Interviewer: The starting design is an 80-residue minibinder against a SHOCT domain-containing protein.

Target: MDWTDLIDTAFKVAGNSNQANRAEAVRTVEAAVADGEEPVASTAGRHPDHFRRGVLVLTTHRLLFLKDGKPPVPVPLTAVTDATVARTKFNGEVLTVVALTGSHRFEDVIKAEPFAERIRETAQAARTTPPPAPAPSGDRLVDQLERLAALRASGALTDEEFSRAKQRLIG

Starting binder: SRLLAELLRRYYERFPPAEIEEGLEEIREELREARAQGGGRALEELSPEFRRFLRRIDADPEEVIDEALEEVRAHARRNQ

A model of the two together, with the target as the first chain:
């Protein structure tokens, strides 16, 4: 599967036939992805702050939300701890991606549970580096802070994102 | 109309007016394309209340969206 197939799948799922929007989405993803980053899955969903649906793209490295005319919103998989789905009366299936940087909510997600399972599986694979020796149970906060600091050092988080996530862990 | 203004109020509670305006413009464009091609799904992204309103008044959806755009633009000017 290549990046064009991934984006075509997401647009087909969303019911969006605009070819110019597809081509722009492909260019956006190809410009954003790193060497060695591979496509995994895609679907459609709506960010709570946006009026229109966008596409959700899962790669080996991150979850991307793409909306035409807006910068991509990345969620690095190394920060992701969980992905859950709730059925709602007015917002369809709601996907919540729990990350050290905060929770990311997407509404009206198509085939949300299969997509959430792919997120959980891919996030686990992204953490394939052997963990350090198990810490005593009371050191979980320290481990999370160390992971958060590593994300900032690698450039995956801005200083503001790091500060907000740190506050959530210690407050 | 008063009913349309109430429907838009629910959008203002969640979205900046600029987002609503852009989205309605996109829906209008998709409706026009769908008419040229004999089908479309542009209205599916409107709220359930909005869709029920369109069905009940039996009005041209494009005209209702034009009216909604004028109201959103007026709202944005009032809140600058």
């Amino acid at each position: 599967m290549d990046w064009t197939d991934l984006i075509d799948t997401a647009f087909k799922v969303a019911g969006n036939s605009n070819q110019a929007n597809r081509a722009e989405a492909v260019r956006t993803v190809e410009a954003a992805v790193a060497d060695g980053e591979e496509p995994v899955a895609s679907t459609a969903g709506r960010h709570p702050d946006h009026f229109r649906r966008g596409v959700l793209v899962l790669t080996t490295h991150r979850l991307l939300f793409l909306k035409d005319g807006k910068p991509p919103v990345p969620v690095p998989l190394t920060a992701v701890t969980d992905a859950t789905v709730a059925r709602t009366k007015f917002n369809g299936e709601v996907l919540t991606v729990v990350a050290l940087t905060g929770s990311h909510r997407f509404e009206d997600v198509i085939k949300a549970e299969p997509f959430a399972e792919r997120i959980r599986e891919t996030a686990q694979a992204a953490r394939t580096t052997p963990p350090p020796a198990p810490a005593p149970s009371g050191d979980r906060l320290v481990d999370q802070l160390e992971r958060l600091a590593a994300l900032r050092a690698s450039g995956a988080l801005t200083d503001e994102e790091f500060s907000r996530a740190k506050q959530r862990l210690i407050g | 109309s008063r009913l349309l203004a109430e429907l838009l109020r629910r959008y203002y509670e969640r979205f900046p007016p600029a987002e609503i305006e852009e989205g309605l413009e996109e829906i209008r464009e998709e409706l026009r394309e769908a008419r040229a091609q004999g089908g479309g799904r542009a209205l599916e992204e409107l709220s359930p209340e909005f869709r029920r309103f369109l069905r009940r008044i039996d009005a041209d959806p494009e005209e209702v969206i034009d009216e909604a755009l004028e109201e959103v633009r007026a709202h944005a000017r009032r809140n600058q």

How does it sit?

Designer: The binder's Tyr11, Phe15 and Leu24 gather around Phe51 in a target loop. Its Glu26, Glu30 and Glu45 form salt bridges with the neighbouring target Arg52, while its Glu19 and Glu22 pair with target Lys70. All structures and outcomes here come from computation, not measurement.

Interviewer: In which direction does R41E push binding?

Designer: Nowhere; predicted binding stays put. Arg41, in a binder loop, rests against target Gly15, whereas glutamate finds no lasting partner. New contacts elsewhere, including binder Pro48 against target Asp108, may compensate. The starting design remains the running best.

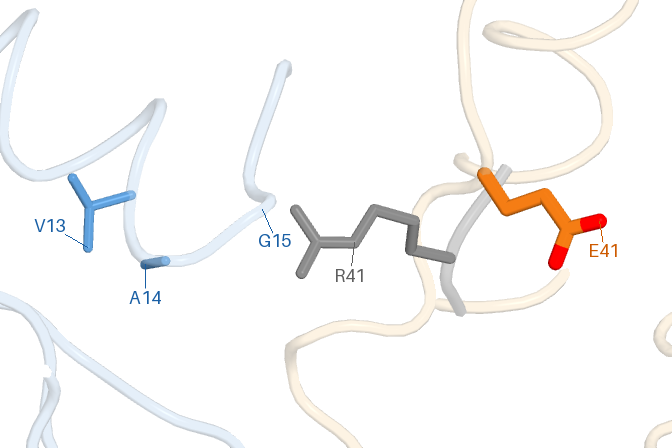
R41E beside target Val13, Ala14 and Gly15, with the old side chain gray, the new one orange and target residues blue. Each close-up shows one of several predicted models, with close polar atoms joined by dashes; the description keeps to bonds found in a majority of the models.

Interviewer: Relative to the running best, is the R41Q variant tighter or looser?

Designer: Neither; its modelled affinity is about the same. Glutamine replaces arginine's packing against target Gly15 with a hydrogen bond to that residue's backbone, apparently an even trade. Arginine stays.

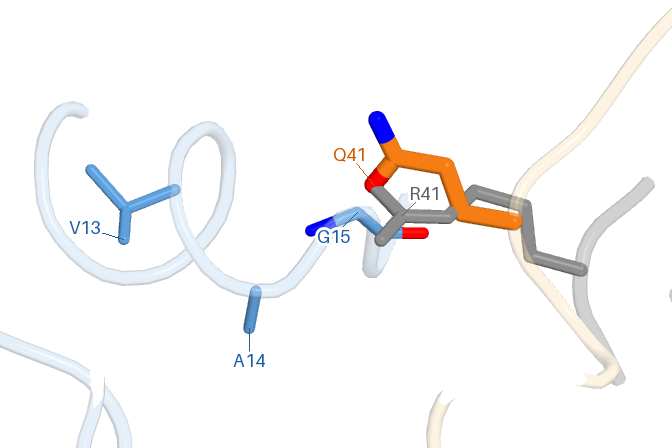
R41Q beside target Val13, Ala14 and Gly15.

Interviewer: Is binding diminished in the Y11L variant?

Designer: Yes, it is predicted to weaken. Tyr11, in the binder's first helix, lies against target Phe51, and with leucine no reliable bound arrangement emerges. Leucine is hydrophobic too, so the ring's size or shape may be what matters.

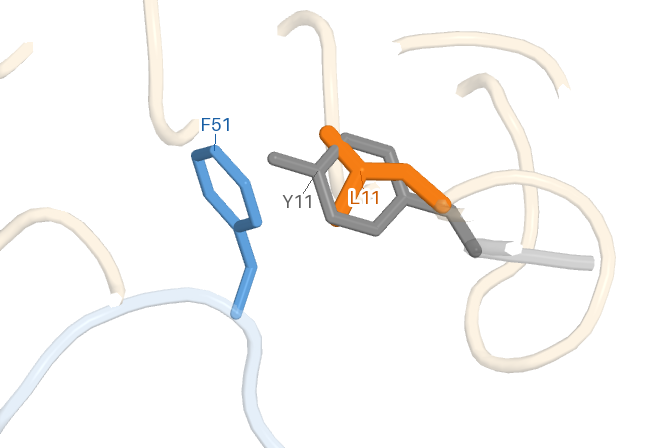
Y11L beside target Phe51.

Interviewer: Which way does R14W move binding?

Designer: Downward, in the prediction. Arg14, also in the binder's first helix, forms a salt bridge with target Glu107 but sits near the like charge of target Arg46. Tryptophan removes the charge and adds bulk. The variant's placement is uncertain, so its contacts cannot settle the cause.

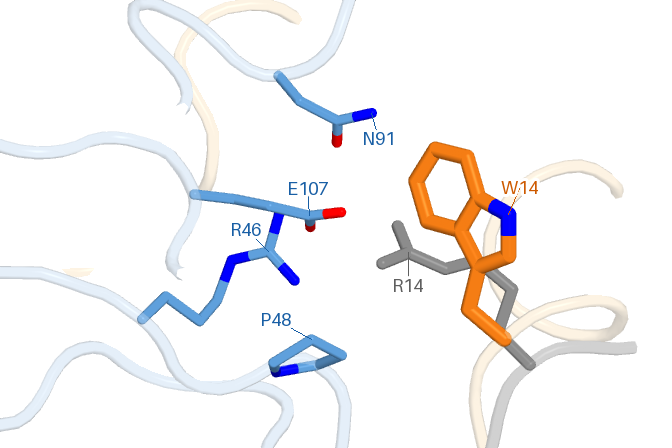
R14W among target Arg46, Pro48, Asn91 and Glu107.

Interviewer: Does F15M make a tighter or a looser binder?

Designer: Neither; computed affinity roughly matches the running best. Phe15, in a binder loop, touches target Asp49, His50 and Phe51. Methionine still reaches the histidine and phenylalanine, suggesting that a flexible hydrophobic chain can stand in for this ring. The mutation is not kept.

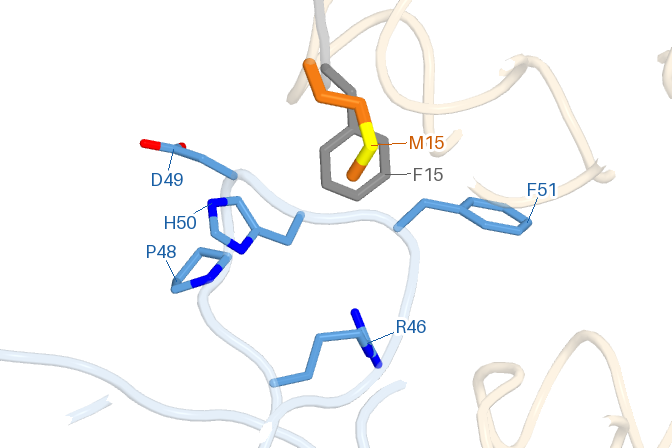
F15M near target Asp49, His50 and Phe51.

Interviewer: Does E30D diminish binding?

Designer: No, predicted binding is undiminished, though no better. In the binder's second helix, the shorter aspartate preserves glutamate's salt bridge with target Arg52. Charge may count for more than length here. Glutamate stays.

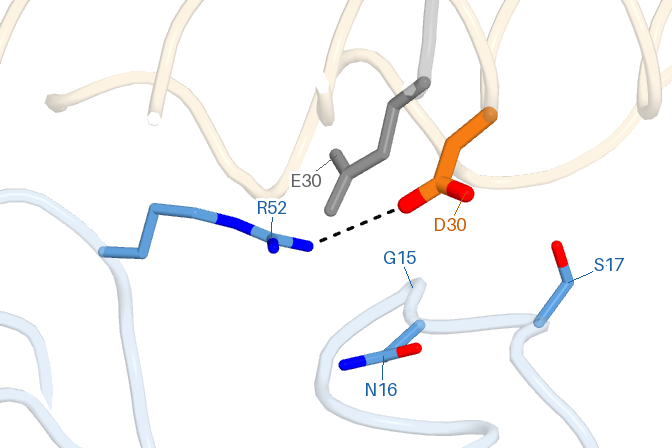
E30D near target Asn16, Ser17 and Arg52.

Interviewer: Where does R14I take binding?

Designer: Downward, as modelled. Isoleucine cannot reproduce arginine's salt bridge with target Glu107, and the binder has no dependable placement. Since tryptophan also fares worse, this position may prefer a long polar or charged side chain to a hydrophobic one.

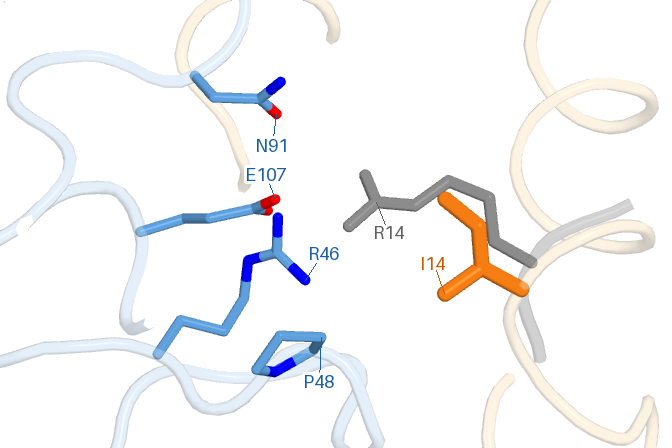
R14I among target Arg46, Pro48, Asn91 and Glu107.

Interviewer: Is the L24P variant tighter or looser than the running best?

Designer: Looser, by prediction. Leu24 contacts target Phe51 from the binder's second helix, and with proline the complex is uncertain. Proline lacks the backbone hydrogen needed for helical hydrogen bonding, so it may distort the helix as well as remove leucine's packing.

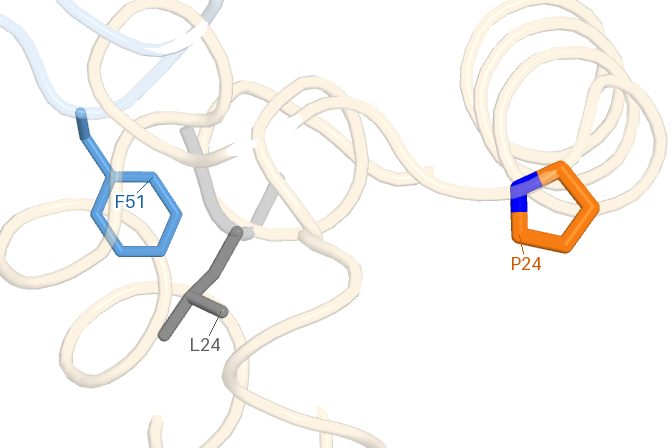
L24P beside target Phe51, with the variant laid onto the earlier design's pose.

Interviewer: Is binding diminished with R41L?

Designer: Yes, computed binding falls. Arginine contacts target Gly15, while the leucine variant yields no trustworthy arrangement. Glutamate and glutamine are both tolerated, so this binder loop position seems to need polarity more than positive charge.

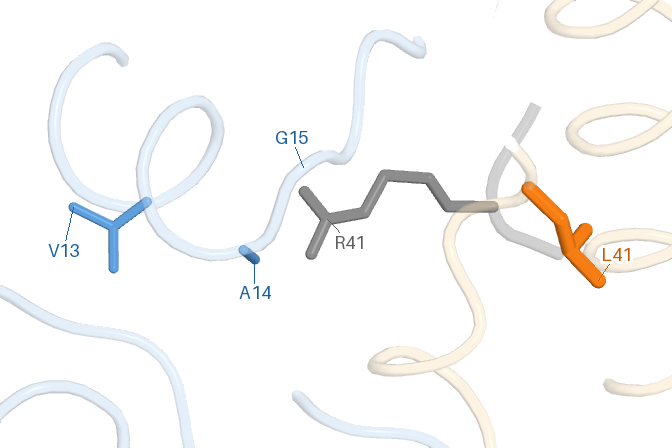
R41L beside target Val13, Ala14 and Gly15.

Interviewer: In which direction does E45Q push binding?

Designer: Nowhere much, the prediction says. Glu45, in the same binder loop, makes a salt bridge with target Arg52 and a hydrogen bond to the backbone of target Arg53. Glutamine instead hydrogen-bonds to target Arg52 and the target's Gly15 backbone, which may offset the lost charge. The starting design is still the running best.

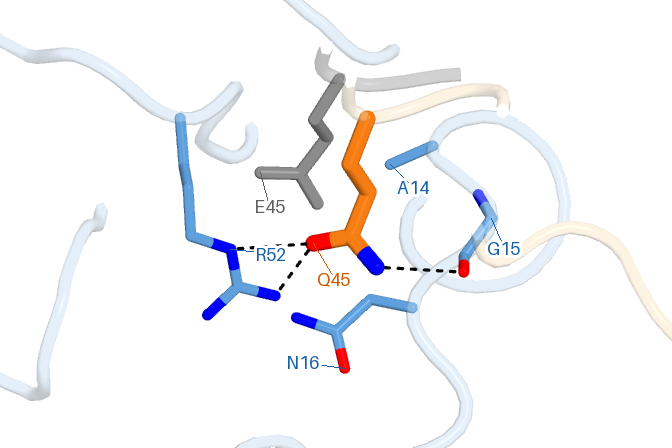
E45Q near target Gly15, Asn16 and Arg52, with the old binder laid onto the new pose.

Interviewer: Is the S47P variant a tighter or a looser binder?

Designer: Much tighter, as predicted, and it becomes the running best. Binder Ser47 has no lasting target contact, whereas proline settles against target Phe51. It sits in the loop just before the third helix, where its ring may both add hydrophobic surface and steady the backbone. Other contacts shift too: binder Glu26 now leans on target Arg52, and binder Glu19 loses its bridge to target Lys70.

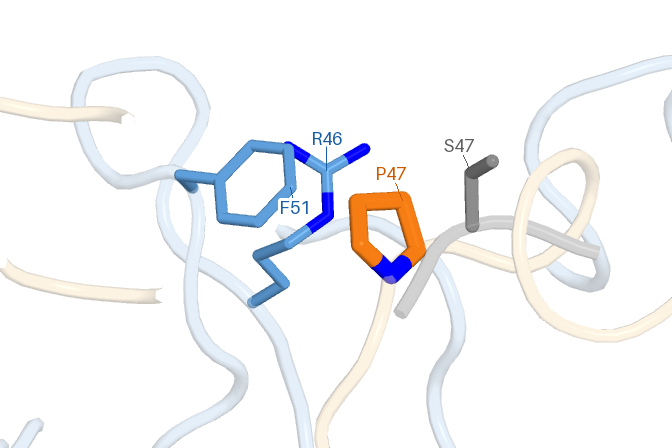
S47P near target Arg46 and Phe51, with the old binder laid onto the new pose.

Interviewer: With S47P carried forward, which way does E45W move binding?

Designer: Sharply downward, in the model. Tryptophan spreads across target residues including Phe11, Ala14 and Gly54 and keeps the backbone hydrogen bond with target Arg53, but loses glutamate's salt bridge with target Arg52. Neutral glutamine is tolerated in the starting design, so the likely trouble is bulk or the loss of a polar partner for that arginine.

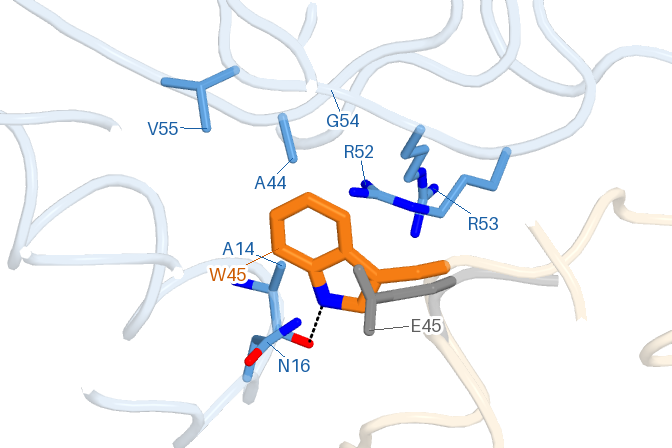
E45W among target Ala14, Asn16, Arg52, Arg53 and Gly54.

Interviewer: Does I27Y diminish binding?

Designer: Yes, the predicted loss is large. Ile27, in the binder's second helix, lies against target Arg52, and tyrosine makes no stable target contact. Arginine has a hydrocarbon stretch that a compact nonpolar neighbour can cover, and the larger ring may not fit there.

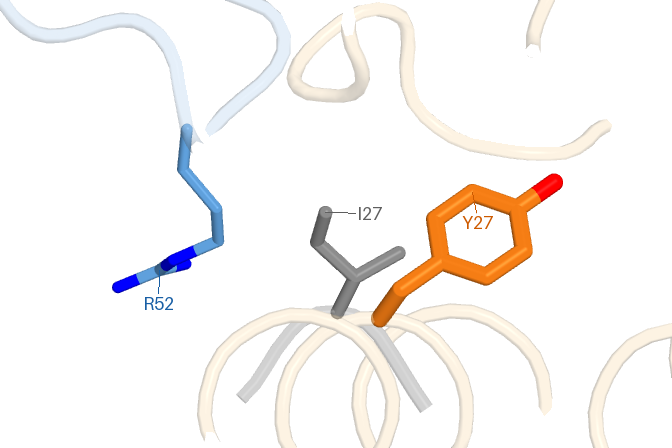
I27Y beside target Arg52.

Interviewer: Against the running best, is Y11E tighter or looser?

Designer: Far looser, as computed. Glutamate still touches target Phe51, but offers a charge where tyrosine offers an aromatic face. Binder Glu26 also loses its salt bridge with target Lys67. Together with Y11L, this suggests that the position favors a ring.

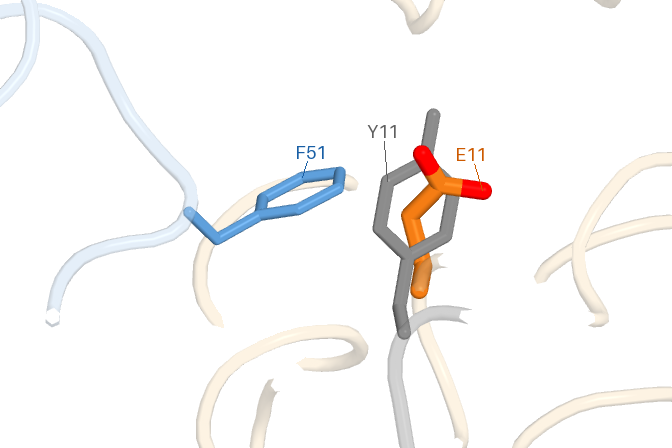
Y11E beside target Phe51.

Interviewer: Is binding diminished in the G23D variant?

Designer: No; it is predicted to be enhanced, and this becomes the running best. Gly23, in the binder's second helix, only grazes target Phe51 and Arg52. Aspartate rests against both, hydrogen-bonds to that arginine's backbone and forms a salt bridge with target Lys67. Binder Glu26 gives up that lysine, while binder Glu19 pairs with it and with target Lys70. A short acid seems to fill unused space beside a positive patch.

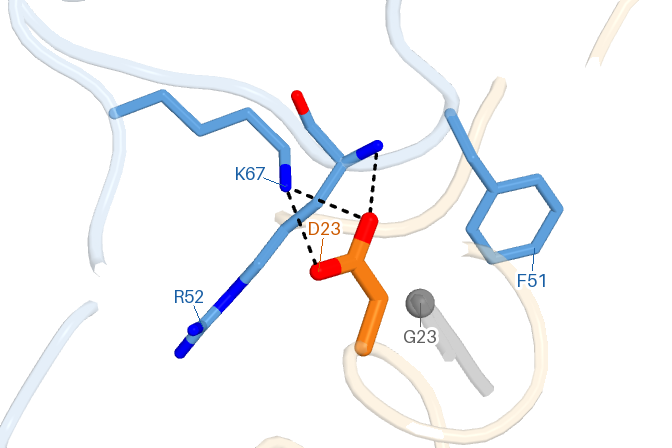
G23D among target Phe51, Arg52 and Lys67.

Interviewer: On top of S47P/G23D, in which direction does F50E push binding?

Designer: Steeply downward, by prediction. Phe50, in the binder's third helix, contacts target Phe51, and with glutamate the binder cannot be placed reliably. A charge probably disrupts this hydrophobic cluster, and perhaps the binder's own fold.

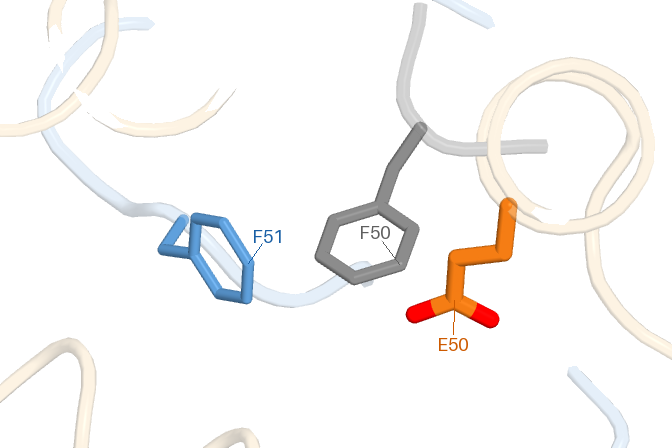
F50E beside target Phe51, with the variant laid onto the earlier design's pose.

Interviewer: Does P48F give a tighter or a looser binder?

Designer: Looser, as modelled. Pro48, at the start of the binder's third helix, touches target Asp108. Phenylalanine keeps that contact and also reaches target Phe90 and Gly92, with new salt bridges appearing elsewhere. These contacts do not explain the decline, though proline may simply suit the beginning of a helix better.

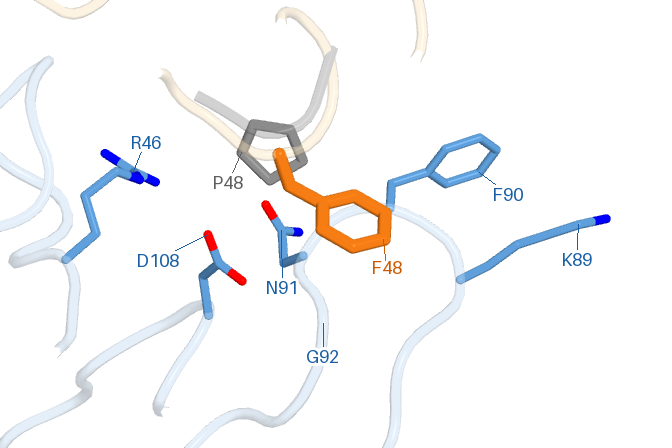
P48F near target Phe90, Gly92 and Asp108.

Interviewer: Which design is best overall?

Designer: The S47P/G23D variant, which is predicted to bind far better than the starting design.

Final binder: SRLLAELLRRYYERFPPAEIEEDLEEIREELREARAQGGGRALEELPPEFRRFLRRIDADPEEVIDEALEEVRAHARRNQ

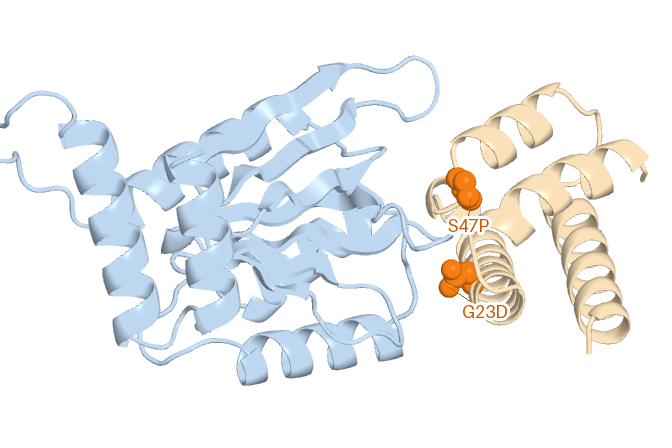
The whole final complex, with the target pale blue, the binder pale orange and the side chains of binder Asp23 and Pro47 as orange spheres.

Interviewer: What does this target want from a binder?

Designer: The predictions favor a hydrophobic pocket around target Phe51, lined by binder Tyr11, Phe15, Ile20, Leu24, Leu46, Pro47 and Phe50. Within it, they favor keeping the rings at positions 11 and 50 and placing proline in the loop at 47, while position 15 also accepts methionine.

Beside that pocket, they favor acidic partners for the target's positive charges. Binder Glu26, Glu30 and Glu45 pair with target Arg52, with binder Ile27 alongside. Binder Asp23 pairs with target Lys67, and binder Glu19 with target Lys67 and Lys70. There is some latitude, since the starting binder tolerates aspartate at 30, glutamine at 45, and glutamate or glutamine at 41.

On the binder, the predictions disfavor acids at 11 or 50, leucine at 11, hydrophobic replacements at 14 or 41, proline within the helix at 24, and large aromatics at 27, 45 or 48. At those last two positions, a bigger side chain touches more of the target and still lowers predicted binding.